The difficulty with this site is that it asks for two kinds of chemistry at once. The target is the hydrogenase maturation factor HypA from an Ignavibacteria bacterium, possibly one domain of it. The surface in question pairs a strand, where greasy and acidic side chains are interspersed, with a helix that shows isoleucines beside a glutamate. A short loop containing a proline lies close by. A binder has to cover the greasy patches without burying the acids unanswered, and it also has to satisfy the strand's exposed backbone.

The structures here are models, and every effect on binding was read from how a structure prediction model scored the interface; nothing was measured in a lab.

Target sequence: MHELSIAQEIINIVKTSLPDGHQKVKNVKIRVGKLSGVLSDSLKFCFESIIYQTELEGALLVIEEIPVQIKCNECNSISIIDDPFFQCKNCQSFDVQLISGKELEITEIELED

Starting binder sequence: QSRKIIIRLRMHFEEPFYRPKDKNDPDDYELIYRIRFTYQEGDDEPIEHEIDFTEEEYERFEEEGPSAIRLNALREFPEIVRERRAQ

Predicted complex (target, then binder):
């Protein structure tokens, strides 16, 4: 995954989302799933590099890494998965659905008023 | 310290579902991937949208990378943000 391109797209969305007359972005919170293909440290570095000496300088990219979670269709339990084998940890069923792990979301933009 | 203004953007994949592809073949179904979005500014009522992708479209984005479909979908919201702000 090319983190520079992703960082640029995040910045474009942030700029589009800003209200008229607002001057300073304090924090940009994002959620990055472990199955997103995005390396969080690389993304943060790219973000900081792009905003240097721009109107966004000083904004912090705050990354919440989201685990892979499945919901079992047979027993309804939720399992956190650390490997590629999507099997319910409660009843060992393979009849599961992915409920988290692929996130790439801007969840919050905090501004200084 | 400073007064906080929060803008929230969220998306998630809903469970994929099948729908008929063609009325000429009632047993021919296609798999649909749906992404639901919400946008919320401060304490305002959230705005929701849905975007549907065919399996072919989903596969095309997956070839570009695991984040491509999400970034493409986020491009839908800038106009909505601008319209909300114009109110």

The starting binder, an 87-residue minibinder, laid its first strand (Ile5 to Leu9) along the target strand running from Leu104 to Leu111, with backbone hydrogen bonds between the two. Its second helix, from about Pro66 to Arg85, covered the target helix around Ile6, Glu9 and Ile13. Arg8 paired with the target's Glu108, and Arg75 with its Glu9. Each candidate below was compared with the reference, meaning the best design up to that point.

### Candidate 1: M11H

Shown here is this binder carrying M11H, which was predicted to match the reference in binding HypA. The reference stayed as it was. Position 11 is at the far end of the binder's first strand, where Met11 made only marginal contact with the target's Leu104 and Glu105. His11 sat more firmly against Glu105, and the binder's Glu41 came to rest on the target's Pro19. A polar ring beside an acid is reasonable chemistry, but this spot is at the rim, which may be why so little changed.

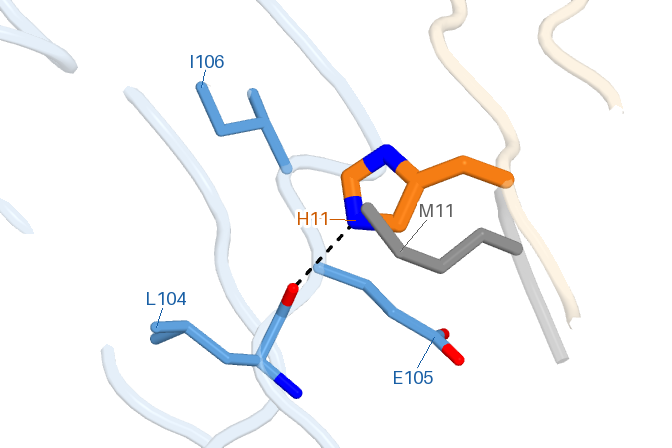
Close-up of M11H, with the old side chain in gray, the new one in orange and the target's Leu104, Glu105 and Ile106 in blue. The close-ups each come from a single predicted structure, whose polar contacts are dashed; the text follows the consensus of the predictions, so the two can differ.

### Candidate 2: K4F/V81T

The binder with K4F/V81T was predicted to bind the target less avidly than the reference, so neither replacement was kept. Lys4, in the loop before the first strand, had lain against the target's Glu110, while Val81 on the second helix only grazed Thr16. With both changed, neither new side chain was placed reliably in the model. Phe4 gave up a positive charge in an acidic neighborhood, a plausible cost, but the pair was tested together and the blame can't be divided.

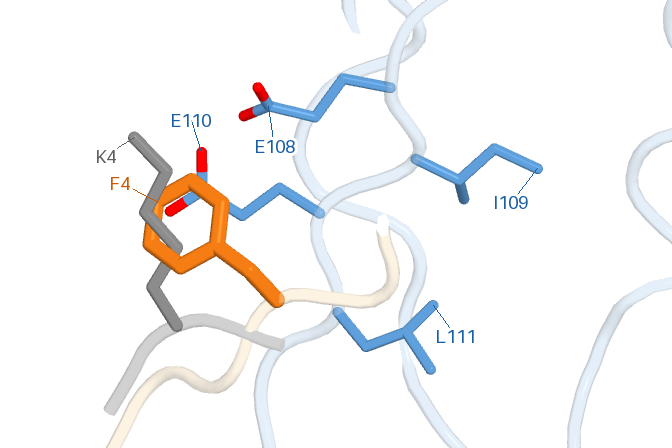
Close-up of K4F, with the target's Glu108, Ile109, Glu110 and Leu111.

### Candidate 3: I5G

I5G was predicted to strengthen binding to the target, and it became the new reference. Ile5 opened the binder's first strand, bonding backbone to backbone with the target's Leu111 and resting its side chain on the same residue. Gly5 kept the backbone bond and lost the side-chain contact. Elsewhere, the binder's Tyr39 gained a hydrogen bond to the backbone of the target's Ser17, Glu41 met Pro19, and Lys4 came away from Glu110. Losing a greasy contact would not normally help, so the new contacts made by Tyr39 may account for the gain.

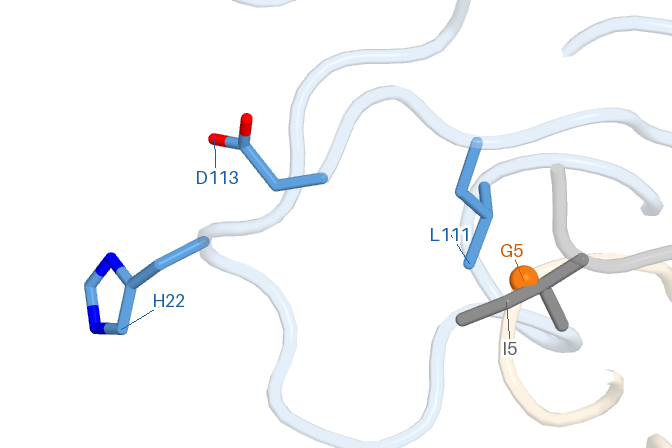
Close-up of I5G, with the target's His22, Leu111 and Asp113.

### Candidate 4: L9N

Shown here is this binder carrying L9N, which was predicted to underperform the reference in binding the target. It was dropped. Leu9 sat in the middle of the interface on the first strand, covering the target's Ile106 and Ile109 while its backbone bonded to that of Thr107. Asn9 had no reliable placement in the model. A likely reason is polarity: asparagine is a poor partner for two isoleucines.

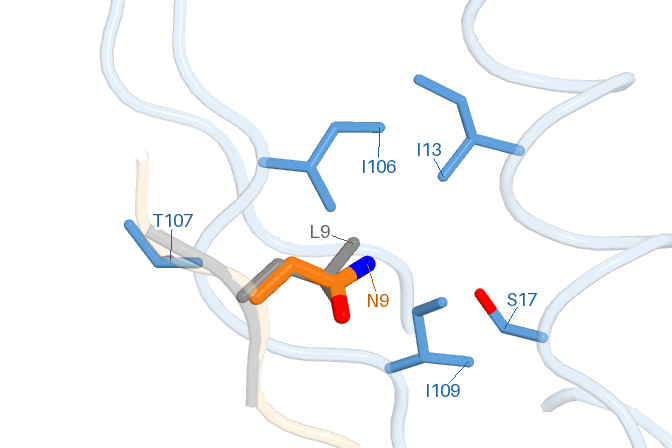
Close-up of L9N, with the target's Ile13, Ser17, Ile106, Thr107 and Ile109.

### Candidate 5: R70H/P78I

The binder with R70H/P78I was predicted to bind the target far more avidly than the reference, and both replacements were carried forward. Both positions are on the second helix. Arg70 had used its side chain to bond to the backbone of the target's Lys102 while lying against Lys102 and Leu104; His70 kept all of that and also touched Glu103. Pro78 had touched Asn12, Ile13 and Thr16, whereas Ile78 covered Ile13, Thr16 and Ser17. A greasy side chain over Ile13 and a histidine in place of an arginine next to Lys102 both make chemical sense, but the test doesn't show how much each contributed.

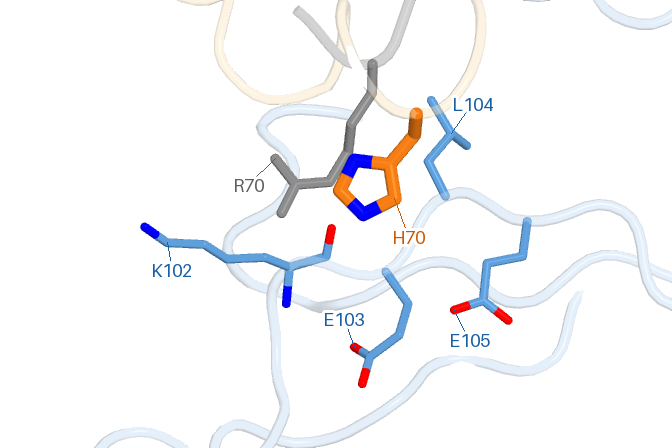
Close-up of R70H, with the target's Lys102, Glu103, Leu104 and Glu105.

### Candidate 6: G5Q

G5Q was predicted to leave binding to the target unchanged, and Gly5 stayed in the reference. The backbone bond between position 5 and the target's Leu111 survived, and the glutamine side chain added no contact of its own. That suggests the backbone does most of the work here, and that a polar side chain is tolerated without being useful.

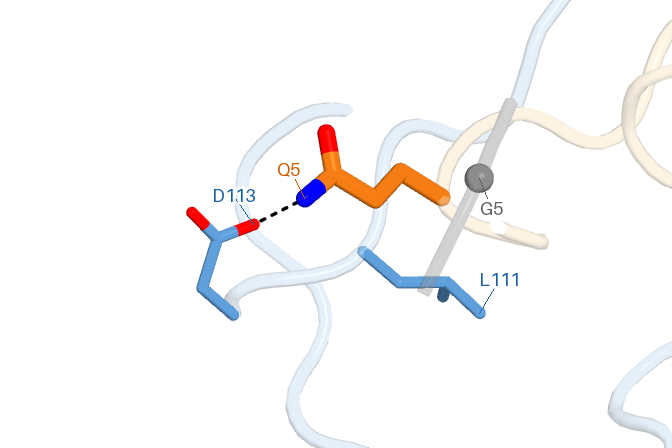
Close-up of G5Q, with the target's Leu111 and Asp113.

### Candidate 7: M11R/R75H

Shown here is this binder carrying M11R/R75H, which was predicted to underperform the reference in binding the target. The reference was unchanged. On the first strand, Arg11 gained a salt bridge with the target's Glu105. On the second helix, His75 exchanged Arg75's salt bridge with Glu9 for a hydrogen bond, and also touched Ile13. Meanwhile His70 lost its bond to the backbone of Lys102 and its contact with Glu103. That loss may have outweighed the new charge pair, though the two replacements weren't separated.

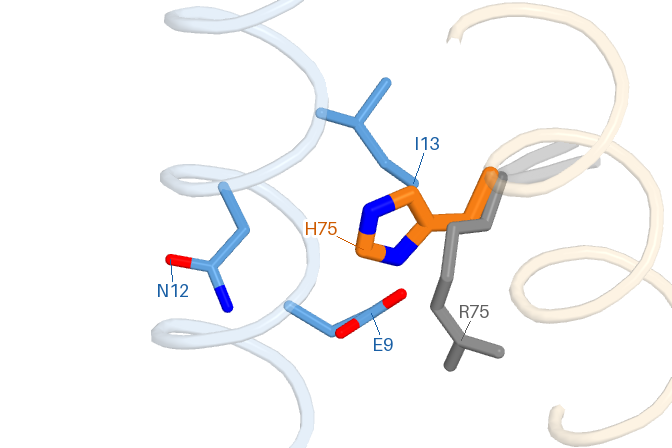
Close-up of R75H, with the target's Glu9, Asn12 and Ile13.

### Candidate 8: E41F

The binder with E41F was predicted to bind the target more avidly than the reference, and it took over as the reference. Glu41, on the binder's third strand, had rested on the target's Pro19, a contact that made no use of its charge. Phe41 kept Pro19 and reached Leu111 as well. An aromatic, greasy side chain suits a proline and a leucine better than an acid does, which probably explains the gain.

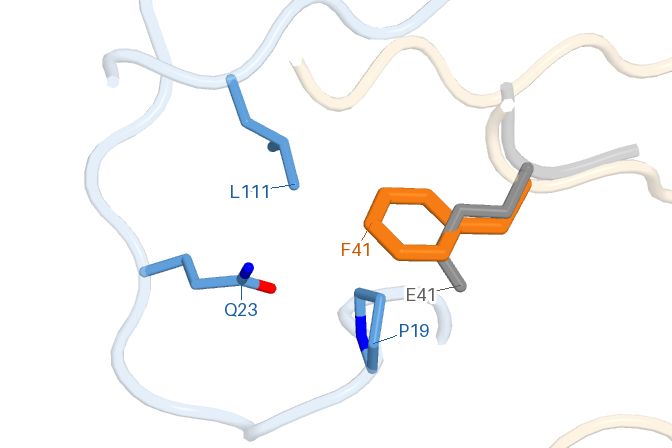
Close-up of E41F, with the target's Pro19, Gln23 and Leu111.

### Candidate 9: L9I/M11T/S67P

L9I/M11T/S67P was predicted to strengthen binding to the target, and all three replacements entered the reference. On the first strand, Ile9 still covered the target's Ile106 and kept the backbone bond to Thr107, and Thr11 still lay against Glu105. On the second helix, Pro67 touched Ile6 as well as Leu104, where Ser67 had reached only Leu104. His70 also gained a bond to the backbone of Leu104, and Arg75 now touched Ile13. The extra greasy contact from Pro67 is the most visible direct change, but the three replacements arrived together and none can be credited alone.

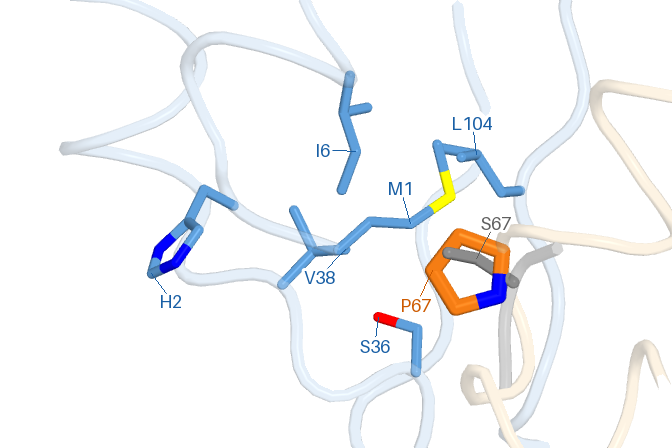
Close-up of S67P, with the target's Met1, His2, Ile6, Ser36, Val38 and Leu104.

### Candidate 10: E62P

Shown here is this binder carrying E62P, which was predicted to underperform the reference in binding the target. It was not kept. Glu62, on the binder's first helix, only grazed the target's Lys102, and Pro62 had no steady contact at all. The side-chain bond from His70 to the backbone of Lys102 was lost too. Proline fits poorly within a helix, so the damage may have come through the binder's own shape more than from the lost contact.

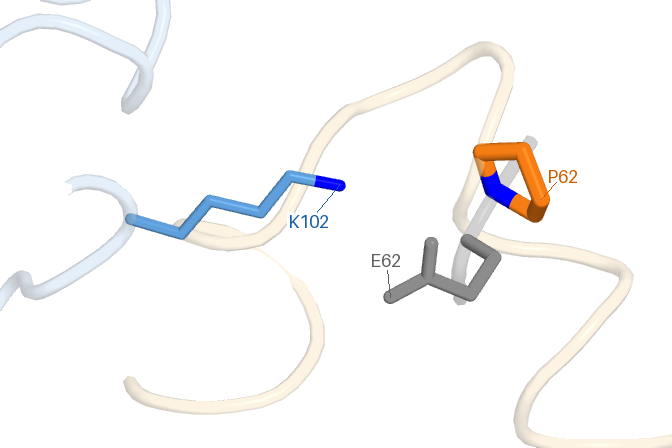
Close-up of E62P, with the target's Lys102.

### Candidate 11: R85M

The binder with R85M was predicted to bind the target as avidly as the reference, which therefore stayed in place. Arg85, near the end of the second helix, bonded through its side chain to the backbone of the target's Thr16, Ser17 and Leu18, and lay against Pro19. Met85 lost those bonds and kept only Pro19. Methionine's greasier contact with the proline may have made up the difference.

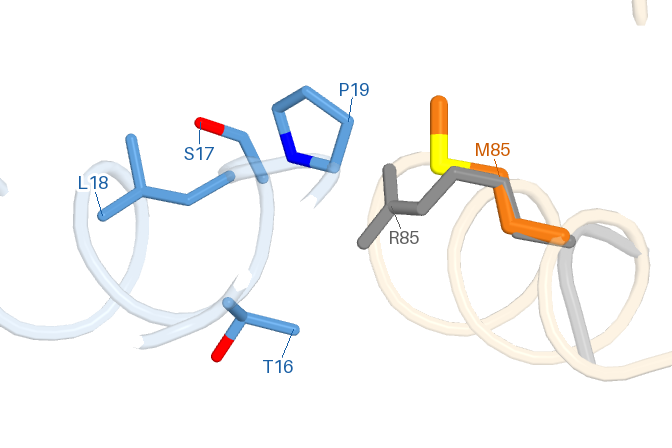
Close-up of R85M, with the target's Thr16, Ser17, Leu18 and Pro19.

### Candidate 12: T11E/P67Y/R75K

T11E/P67Y/R75K was predicted to leave binding to the target unchanged, and none of the three was adopted. Tyr67 spread over the target's His2, Ile6, Ser36, Val38 and Leu104, and added a backbone bond to Ser36. Against that, Glu11 put a negative charge beside the target's Glu105, and His70 lost its bond to the backbone of Leu104. Lys75 kept the salt bridge with Glu9. Gains and losses may have cancelled, but the trio can't be untangled from this test.

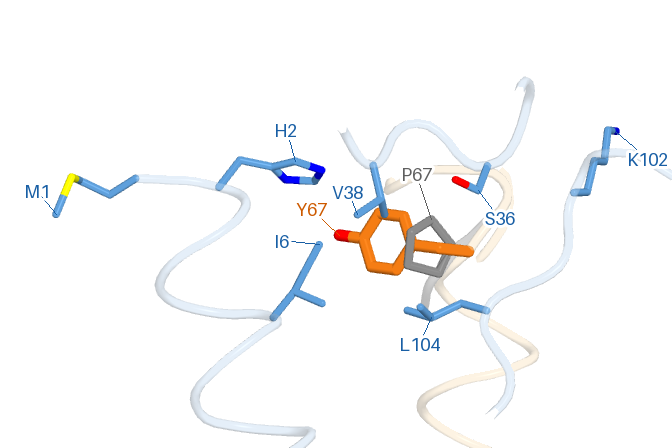
Close-up of P67Y, with the target's Met1, His2, Ile6, Ser36, Val38, Lys102 and Leu104.

### Candidate 13: R75S

Shown here is this binder carrying R75S, which was predicted to match the reference in binding the target. Arg75 was retained. On the second helix, it made a salt bridge with the target's Glu9 and lay against Ile13. Ser75 replaced the salt bridge with a hydrogen bond to Glu9 and still touched Ile13. A polar partner for Glu9 may be enough here, with or without a full charge.

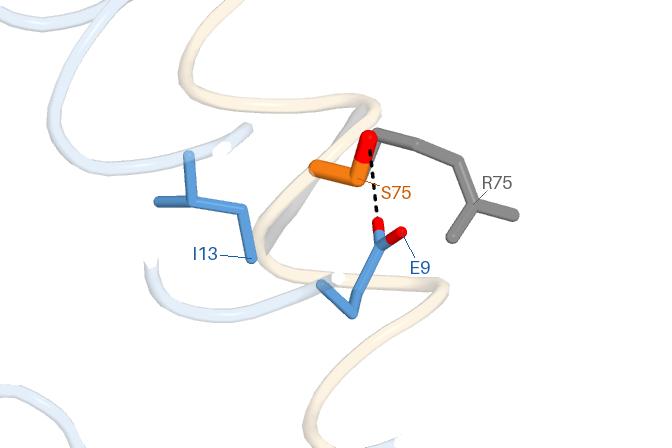
Close-up of R75S, with the target's Glu9 and Ile13.

### Candidate 14: I9H

The binder with I9H was predicted to bind the target far less avidly than the reference, and Ile9 was kept. On paper the central strand position lost little: His9 still touched the target's Ile106, kept the backbone bond to Thr107 and gained a hydrogen bond to Ser17. The losses were elsewhere, in His70's bond to the backbone of Leu104 and Arg75's contact with Ile13. The likeliest reason is again polarity, since histidine is a poor substitute for a greasy side chain against Ile106. The contact list alone doesn't account for so large a drop.

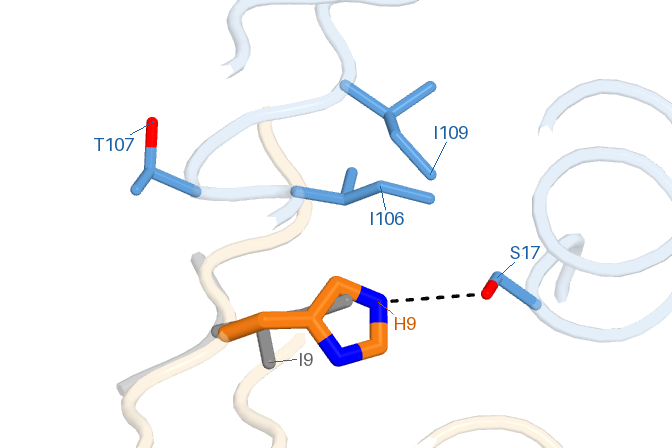
Close-up of I9H, with the target's Ser17, Ile106, Thr107 and Ile109.

### Candidate 15: E64F

E64F was predicted to leave binding to the target unchanged, and the reference stood. Glu64, on the binder's first helix, only grazed the target's Met1, and Phe64 made no steady contact. A greasy ring can't help if it has nothing to cover.

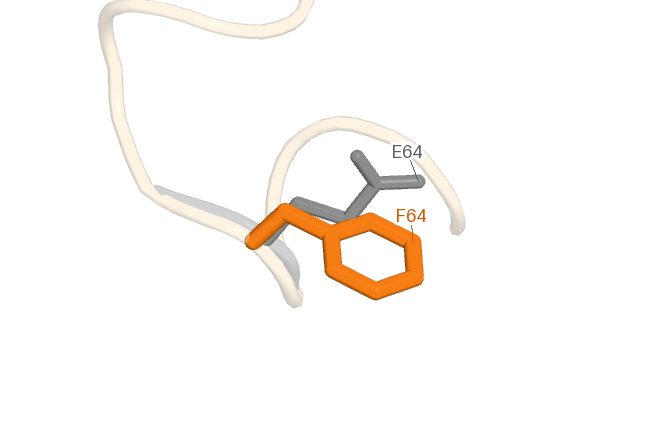
Close-up of E64F, where no target residue is close enough to be drawn.

### Candidate 16: R75K

Shown here is this binder carrying R75K, which was predicted to match the reference in binding the target. Arg75 stayed. Lys75 preserved the salt bridge with the target's Glu9 and the contact with Ile13, losing only the side-chain packing against Glu9. One positive charge stood in for another, so a flat result is unsurprising.

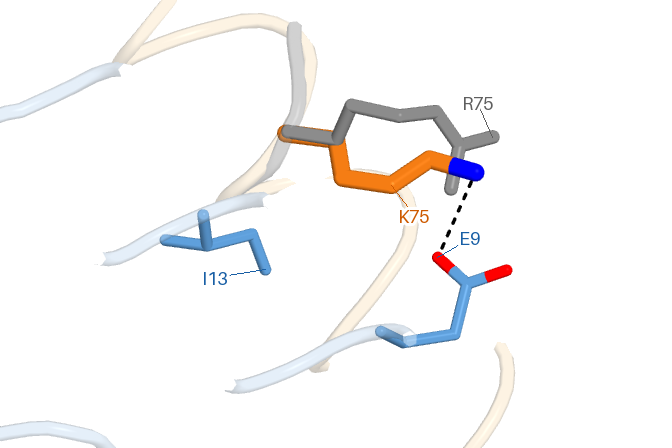
Close-up of R75K, with the target's Glu9 and Ile13.

### Where the design ended up

The best design was the one set by L9I/M11T/S67P, which also carried I5G, R70H/P78I and E41F. It was predicted to bind far better than the starting binder.

Final binder sequence: QSRKGIIRIRTHFEEPFYRPKDKNDPDDYELIYRIRFTYQFGDDEPIEHEIDFTEEEYERFEEEGPPAIHLNALREFIEIVRERRAQ

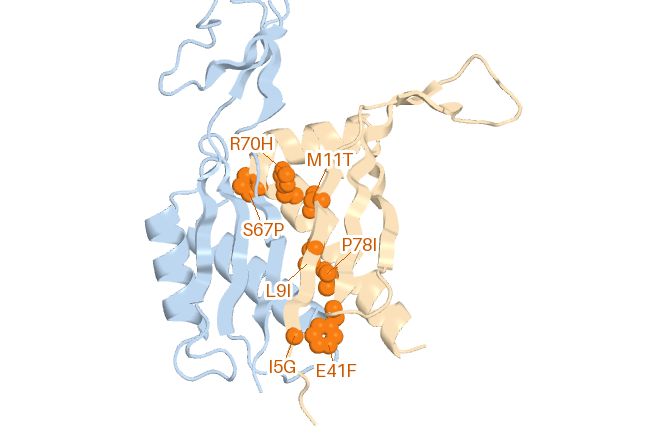
The whole final complex, with the target in pale blue, the binder in pale orange, and the side chains that differ from the start as orange spheres.

### What this target wants from a binder

The predictions favored a greasy side chain at position 9, facing the target's Ile106. Leucine and isoleucine both served there, while asparagine and histidine were each predicted to weaken binding. At position 41, phenylalanine over Pro19 and Leu111 was favored over glutamate. Position 5 mattered mainly for its backbone bond to Leu111: glycine was favored over isoleucine, and glutamine did equally well.

On the second helix, histidine at 70 and isoleucine at 78 came with a large predicted gain, but only as a pair. Proline at 67 was part of a helpful trio, so its own share is unknown. Position 75 faces Glu9, and arginine, lysine and serine were predicted to be equivalent there; histidine was tried only alongside M11R, in a weaker candidate. Position 85 accepted arginine or methionine.

The rim was forgiving. M11H and E64F changed nothing, so such positions offered little to gain. The predictions advise against polar side chains at position 9 and proline at 62 in the first helix. Phenylalanine at position 4 is doubtful, since it was tested only together with V81T.